# Designing a minibinder for a proline-rich patch of a DUF1569 protein

How do you grip a surface that offers so little to pair a charge with? This site, on a DUF1569 domain-containing protein from Acidobacteriota bacterium, consists mostly of prolines and other nonpolar residues, spread over loops and short helical stretches. Burying such groups is generally favorable, but only if the side chains covering them fit.

The target sequence: MKSLFDKSSRESLIQRMQKLDAQTPPKWGKFNSGQMLAHLSDSLRMAQGKLSVAPRISPLRIWPINSLIIYWMPFPKGAPTAPELISRPAGSIDQERTDLAGLIDEFSTRSSQTDWPEHPAFGRLNAQDWSVLAYKHIDHHLTQFGV

The starting design, a 94-residue minibinder that meets the site with two helices: MKKKRKVKDLSKEEKKYLFYINILIFGIKGEKIKAKRLVARKKKKVEDDNPNDEELLKEYEKLLKQMDIFMYDYNFLMDYLYKEKEKLLTEDNQ

Folding the sequences together gives this model.
């Protein structure tokens, strides 16, 4: 199972991130590569409780709907993103890549954590759920940019 | 015109995927019903208790905005799931 707690999975994501530059275009959506990396960094900050995103009513909130999306189905292209996760301006591509790599490493140290925040759309998630979702989210956006 | 496939003609893995798609469709429709009931209850509470209660009115307006986002997510997911279902139940000839 690919997850952000798996070292091979993290190494693969980091190698893919090295292939981006500021001019790499998305295959869909309106992000540039810096905005995309900033968005991923903010999603990891949310997972750590460092960025607050208000819970909302959501069609995905309860089991088994959340688990089926997280573990079994691909993410749909162009899925809506919470405004809190797209509001900050991106820095340079090098800074954003460095910041995201650090956040991925920090996330990997939390496999025994039990007090994860509630996901605004998916509801209550455990460490394994968060780690698989975080991998899937990063993979989705790297794929969005052809890497 | 694309030809419909019968469920009996799907592989074991395709049947499993179809089963999960149908569970998601059913569950997501149930969540819409629950969300609409929540909005209706909040609306009635605003109308019954005190329409000049600024905090209650702000909570209701916030819920309406959240319901708009809910319906956007709902419609997008339902469209995706029905398209995935269609792929399984039709012959994919170019």

All structures and outcomes here come from computed predictions, not from measurements. Each step mutates the current lead, meaning the best design so far, and is compared with it. Residues belong to the binder unless identified as the target's.

## Step 1: Positions 13, 17 and 72

Q: Does p.Glu13Lys/p.Tyr17Leu/p.Tyr72Phe give the target a stronger partner than the starting design?

A: Yes, a much stronger one is predicted, and it becomes the current lead. On helix 1, Leu17 rests against target Met73, which Tyr17 only grazed. On helix 2, Phe72 keeps the tyrosine's contact with target Pro80, while position 13 makes no steady contact in either form.

Elsewhere, Lys16 meets target Trp72, Ile21 meets target Met73, and Asp73 hydrogen-bonds to target Ser58, although Leu63 and Met67 leave target Ile57. Swapping two tyrosines for wholly nonpolar residues plausibly suits this oily site, but no single mutation can take the credit.

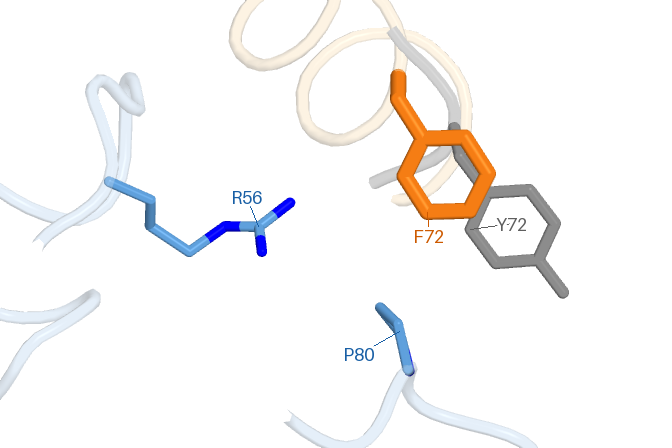
The p.Tyr72Phe mutation near target Arg56 and Pro80, with the old side chain gray, the new one orange and target residues blue. Only one of the repeated predictions is pictured each time, with dashes for its possible hydrogen bonds; the description keeps to bonds found in a majority of the models.

## Step 2: Position 76

Q: Does the p.Phe76Asp variant bind more tightly or more loosely than the current lead?

A: Far more loosely, by prediction. Phe76, on helix 2, lies across a target loop, touching its Pro76, Gly78, Ala79 and Pro80. With aspartate, no reliable binding pose emerges. A short, charged side chain probably cannot cover that surface, and would be costly to strip of water.

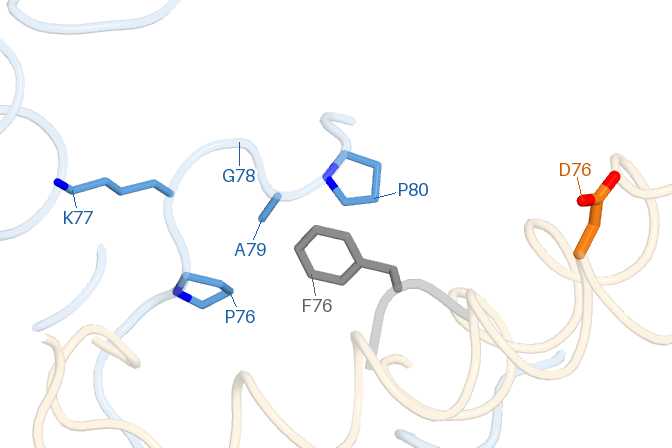
The p.Phe76Asp variant overlaid on the lead's pose, beside target residues Pro76 through Pro80.

## Step 3: Positions 17, 65 and 72

Q: Is p.Leu17Tyr/p.Lys65Glu/p.Phe72Tyr a neutral change for binding?

A: No, it is predicted to be detrimental. The restored Tyr17 touches target Met73 and Pro74, Tyr72 still meets target Pro80, and position 65 has no lasting contact before or after. Asp73, however, loses its hydrogen bond to target Ser58. This agrees with a preference for Leu17, Phe72 or both, though the charge reversal at 65 could also contribute.

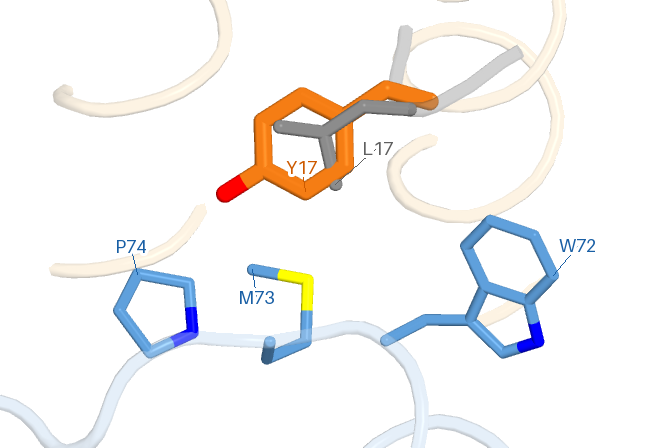
The p.Leu17Tyr mutation beside target Trp72, Met73 and Pro74.

## Step 4: Position 24

Q: Does p.Leu24Phe make a stronger partner than the current lead?

A: No, the prediction is a much weaker one. Leu24, on helix 1, nestles among target Ile65, Leu68, Ile69 and Met73. Phenylalanine trades the last two for target Pro64 and Trp72, and the binder shifts, pulling Lys16, Leu17 and Tyr20 off their partners. The ring is suitably nonpolar, so its size or shape is the likely problem.

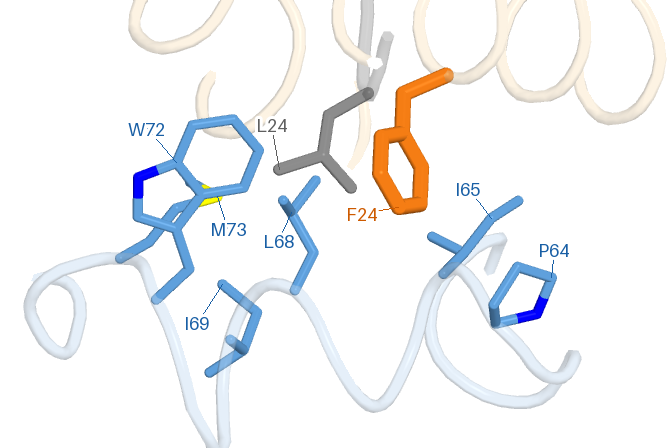
The p.Leu24Phe mutation among target Pro64, Ile65, Leu68, Ile69, Trp72 and Met73.

## Step 5: Position 76

Q: Is binding tighter or looser with p.Phe76Leu?

A: Much looser, in the model. Where Phe76 spanned the target loop from Pro76 to Pro80, leucine leaves the binder without a dependable pose. Since leucine is also hydrophobic, the loop seems to need something more, perhaps a broad, flat ring to lay against its prolines.

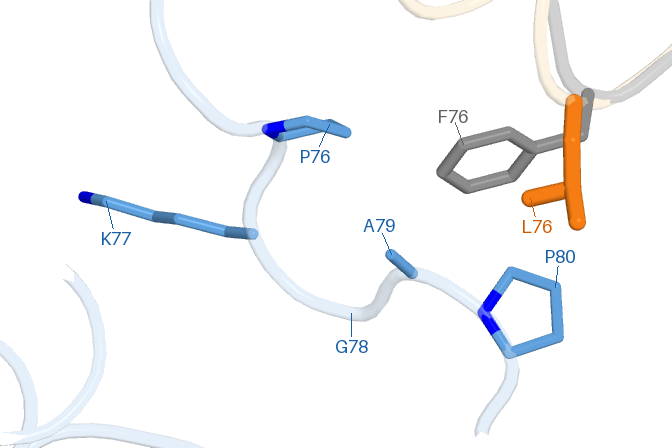
The p.Phe76Leu variant superimposed on the lead's pose, with target residues Pro76 through Pro80.

## Step 6: Position 20

Q: Is p.Tyr20Ser neutral as far as binding goes?

A: No, the computed effect is harmful. Tyr20 reaches from helix 1 to target Leu68 and Trp72, whereas serine scarcely brushes either. Ile23 picks up target Leu68, but the hydrogen bond from Asp73 to target Ser58 disappears. A small polar side chain probably leaves too much of these two bulky residues uncovered.

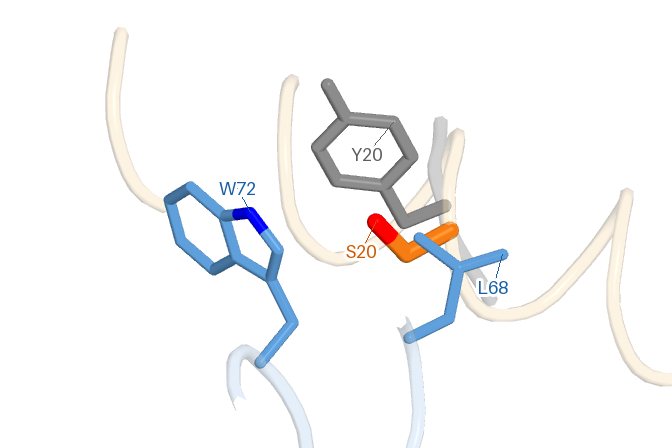
The p.Tyr20Ser mutation next to target Leu68 and Trp72.

## Step 7: Position 70

Q: Does the target get a stronger partner from p.Phe70Ile?

A: No, a far weaker one is expected. Phe70, on helix 2, lies along target Ile57, Ser58 and Pro59, and the isoleucine variant finds no convincing pose. Isoleucine is shorter and branches close to the backbone, so it may be unable to cover the same stretch.

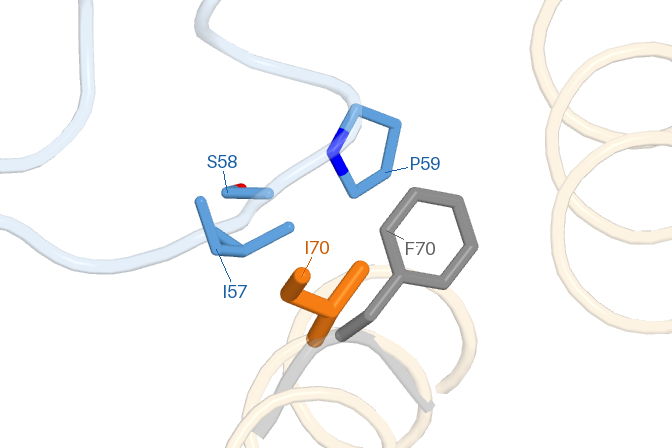
The p.Phe70Ile variant placed on the lead's pose, alongside target Ile57, Ser58 and Pro59.

## Step 8: Position 27

Q: Does the p.Gly27Met variant hold the target more tightly or more loosely?

A: More tightly, according to the prediction, and it becomes the current lead. Gly27, on helix 1, has no side chain and hardly reaches target Ile65. Methionine settles against both Pro64 and Ile65 of the target, with no other contacts gained or lost. Its flexible, nonpolar chain appears to fill vacant space, and it also generally favors a helix more than glycine does.

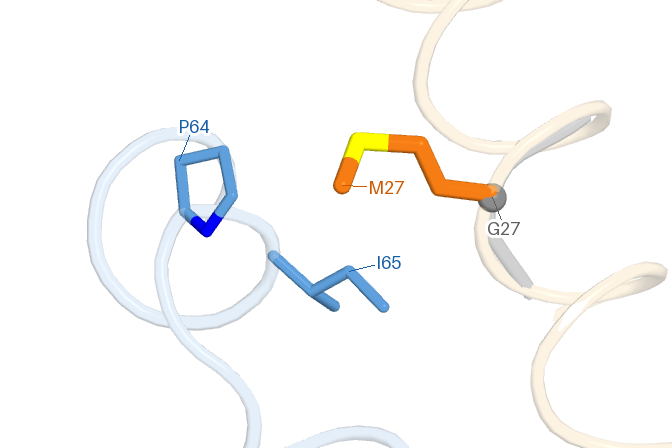
The p.Gly27Met mutation beside target Pro64 and Ile65.

## Step 9: Position 76

Q: Is p.Phe76Tyr a neutral change?

A: No, it is modelled as detrimental. In the current lead, Phe76 touches target Pro76, Ala79 and Pro80. Tyrosine instead meets target Ile69, Met73, Phe75 and Pro76, and hydrogen-bonds to the backbone of target Pro74. The binder moves, and Lys16, Leu17 and Tyr20 lose contacts. The added hydroxyl seems to favor a different placement, in which a new hydrogen bond does not repay what helix 1 gives up.

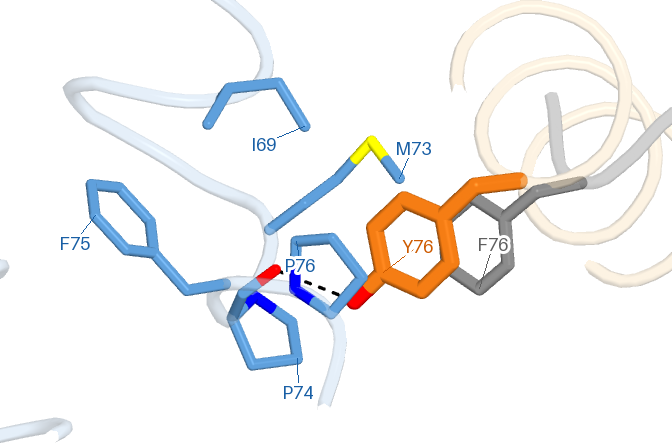
The p.Phe76Tyr mutation with target Ile69 and Met73 through Pro76, the previous binder overlaid on the new pose.

## Step 10: Position 76

Q: With Met27 in place, does p.Phe76Leu give a stronger partner than the current lead?

A: No, a weaker one is predicted. Leucine keeps the contact with target Pro80 but gives up target Pro76 and Ala79. Unlike in step 5, a pose survives and the penalty is less severe. Met27 may help hold the complex together, but the aromatic ring is still preferred.

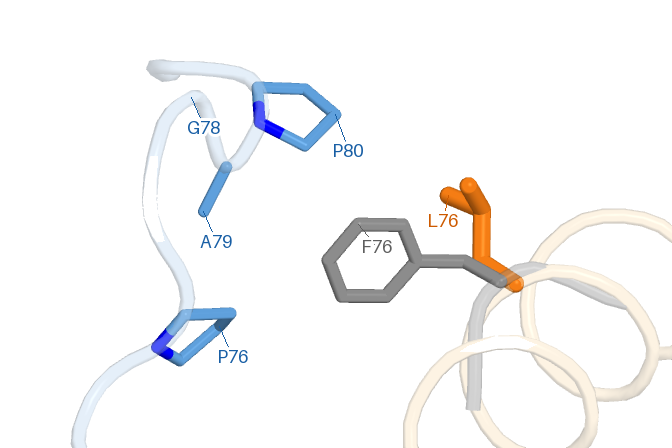
The p.Phe76Leu mutation near target Pro76, Gly78, Ala79 and Pro80.

## Step 11: Position 74

Q: Does p.Tyr74Met tighten or loosen binding?

A: It loosens it, by prediction. Tyr74, on helix 2, only skims target Pro59, and methionine makes fuller contact there, as does Asp73. Meanwhile, Ile28 loses target Pro59 and Ile65, and Asp73 sits less snugly against target Ser58. The local gain may come at the expense of the surrounding fit.

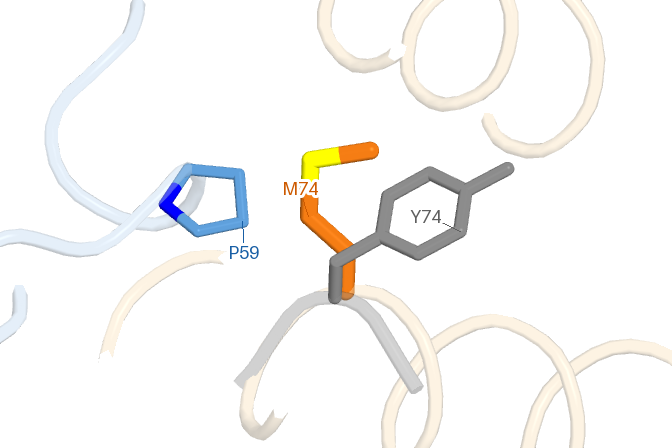
The p.Tyr74Met mutation beside target Pro59.

## Step 12: Positions 16, 73 and 76

Q: Is p.Lys16Arg/p.Asp73Thr/p.Phe76His neutral for binding?

A: No, it is predicted to be strongly detrimental. Arg16 lacks the lysine's contact with target Trp72. Thr73 touches target Pro59 and Leu60, but forfeits the aspartate's salt bridge to target Arg56 and hydrogen bond to target Ser58. His76 meets target Met73 and Pro76, leaving target Ala79 and Pro80.

The pose also shifts, detaching Leu17 and Tyr20. Lost charge pairing and a smaller, more polar ring are both plausible causes, but their effects cannot be separated here.

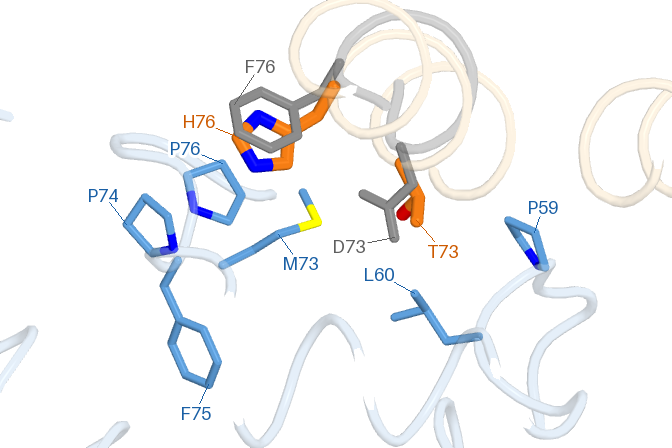
The p.Asp73Thr/p.Phe76His mutations with target Pro59, Leu60 and Met73 through Pro76, the previous binder overlaid on the new pose.

## Step 13: Position 70

Q: Does p.Phe70Tyr offer the target a stronger partner?

A: No, a roughly equivalent one is predicted, so the current lead stays. Tyrosine lies along target Ile57, Ser58 and Pro59 just as phenylalanine does. Taken with step 7, this suggests that the ring is what matters, and that this position has room for a hydroxyl.

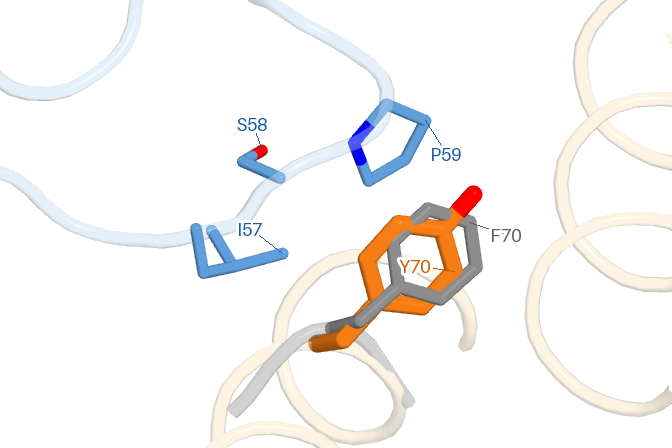
The p.Phe70Tyr mutation alongside target Ile57, Ser58 and Pro59.

## Step 14: Position 24

Q: Does the p.Leu24Tyr variant bind more tightly or more loosely?

A: Far more loosely, as computed. Tyrosine retains target Ile65 and Leu68 and adds target Pro64, but misses the leucine's contacts with target Ile69 and Met73. As in step 4, the binder shifts and Lys16, Leu17 and Tyr20 lose their partners. Two rings with such similar effects suggest a space suited to a compact aliphatic side chain.

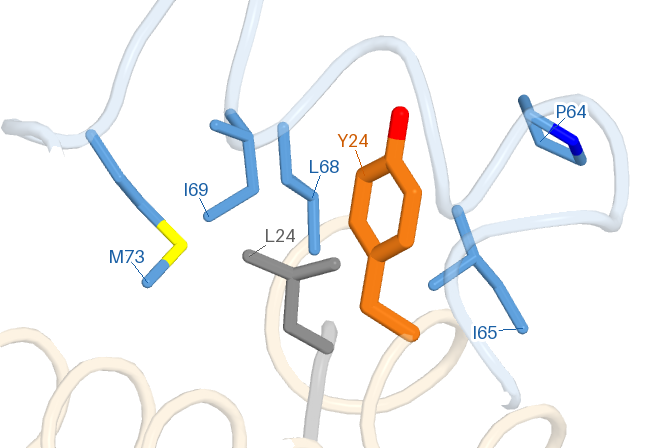
The p.Leu24Tyr mutation among target Pro64, Ile65, Leu68, Ile69 and Met73.

## Step 15: Positions 20, 27 and 48

Q: Is p.Tyr20Ala/p.Met27Gly/p.Asp48Glu a neutral change?

A: No, it is expected to weaken binding. Ala20 keeps target Trp72 but not target Leu68, and Gly27 surrenders the methionine's hold on target Pro64 and Ile65. Position 48 makes no steady contact either way, while Asp73 loses its hydrogen bond to target Ser58. Steps 6 and 8 suggest that both shortened side chains contribute.

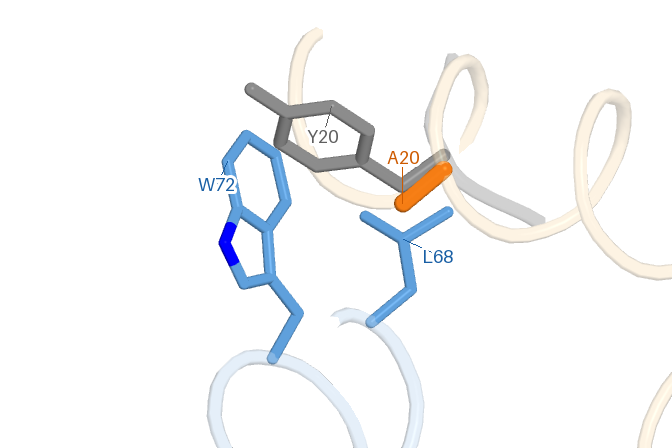
The p.Tyr20Ala mutation next to target Leu68 and Trp72.

## Step 16: Positions 27, 31 and 70

Q: Does p.Met27Ala/p.Glu31Lys/p.Phe70Leu produce a stronger partner?

A: No, the predicted partner is much weaker, with no trustworthy pose. In the current lead, Met27 covers target Pro64 and Ile65, Glu31 touches target Ile62, and Phe70 spans target Ile57 through Pro59. Losing the ring is a reasonable suspect given step 7, but the shorter residue at 27 and the reversed charge at 31 may also matter.

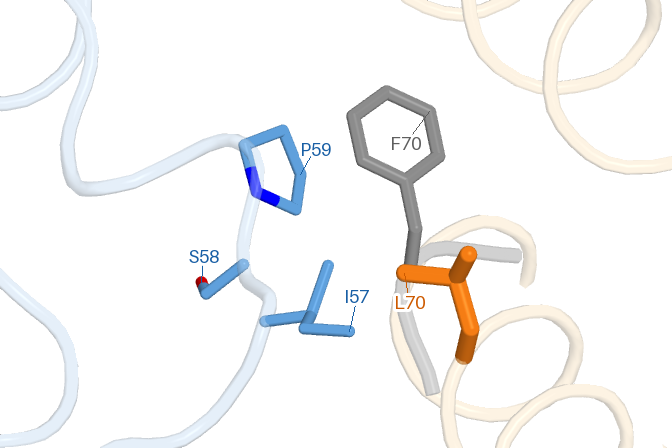
The p.Phe70Leu mutation shown with target Ile57, Ser58 and Pro59.

## Step 17: Position 69

Q: Is binding tighter or looser with p.Ile69Glu?

A: Neither; it is predicted to be about the same, and the current lead stays. Ile69, on helix 2, leans on target Arg56. Glutamate forms no salt bridge with that arginine, and instead hydrogen-bonds to the backbone of target Ile57. Phe70 gains a backbone-to-backbone hydrogen bond with the same residue. These bonds may simply offset the lost packing.

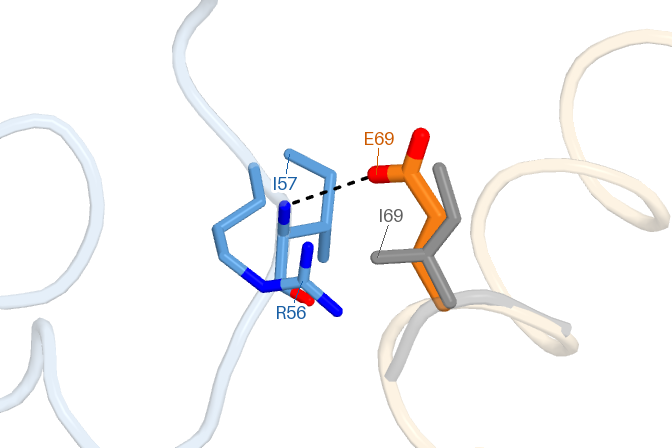
The p.Ile69Glu mutation near target Arg56 and Ile57.

## Step 18: Position 69

Q: Is p.Ile69Asn neutral as far as binding goes?

A: Yes, essentially neutral in the prediction, so it is not carried forward. Asparagine gives up the isoleucine's packing on target Arg56, making only glancing contact with it and target Ile57. Phe70 again gains the backbone hydrogen bond. With nonpolar, charged and uncharged polar residues faring alike, this position appears tolerant.

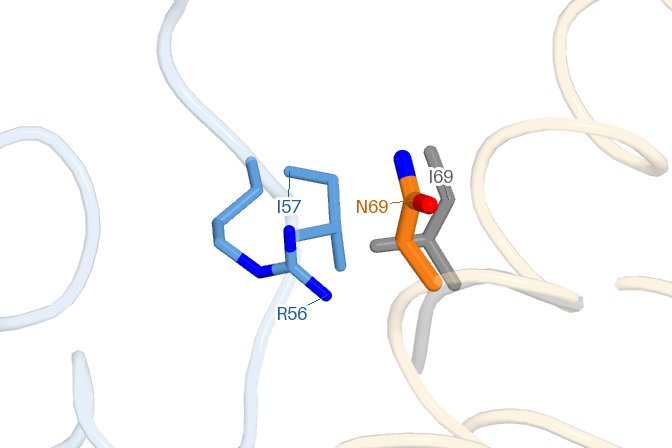
The p.Ile69Asn mutation near target Arg56 and Ile57.

## What this target wants from a binder

The best design comes from step 8 and carries p.Glu13Lys/p.Tyr17Leu/p.Gly27Met/p.Tyr72Phe. It is predicted to bind far better than the starting design, with a confidently modelled interface.

Its sequence: MKKKRKVKDLSKKEKKLLFYINILIFMIKGEKIKAKRLVARKKKKVEDDNPNDEELLKEYEKLLKQMDIFMFDYNFLMDYLYKEKEKLLTEDNQ

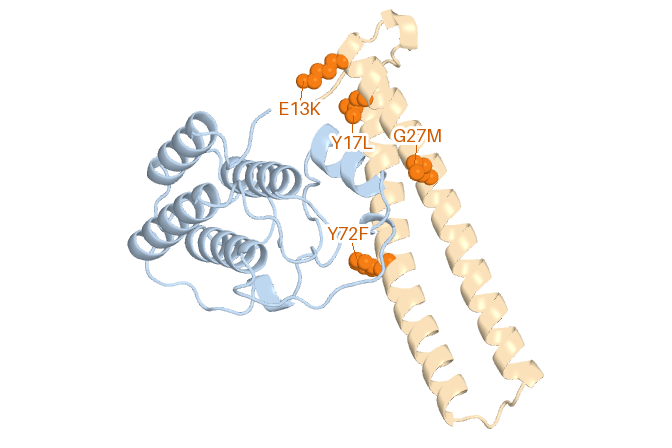
The whole final complex, with the target pale blue, the binder pale orange and side chains that differ from the start as orange spheres.

On helix 1, the predictions favor nonpolar packing of the appropriate size: compact Leu24 among target Ile65, Leu68, Ile69 and Met73, flexible Met27 on target Pro64 and Ile65, and bulky Tyr20 over target Leu68 and Trp72.

On helix 2, they favor aromatic rings against prolines. Position 70 accepts phenylalanine or tyrosine along target Ile57 through Pro59, while position 76 prefers phenylalanine to every alternative tried. Leu17, Phe72 and the polar contacts of Asp73 with target Arg56 and Ser58 look worth keeping, though none is tested alone. Position 69 allows some freedom.

The predictions argue against rings at 24, small residues at 20, glycine at 27, methionine at 74, and giving up the ring at 70 or 76. Above all, they favor mutations that add contact while leaving both helices seated where they are.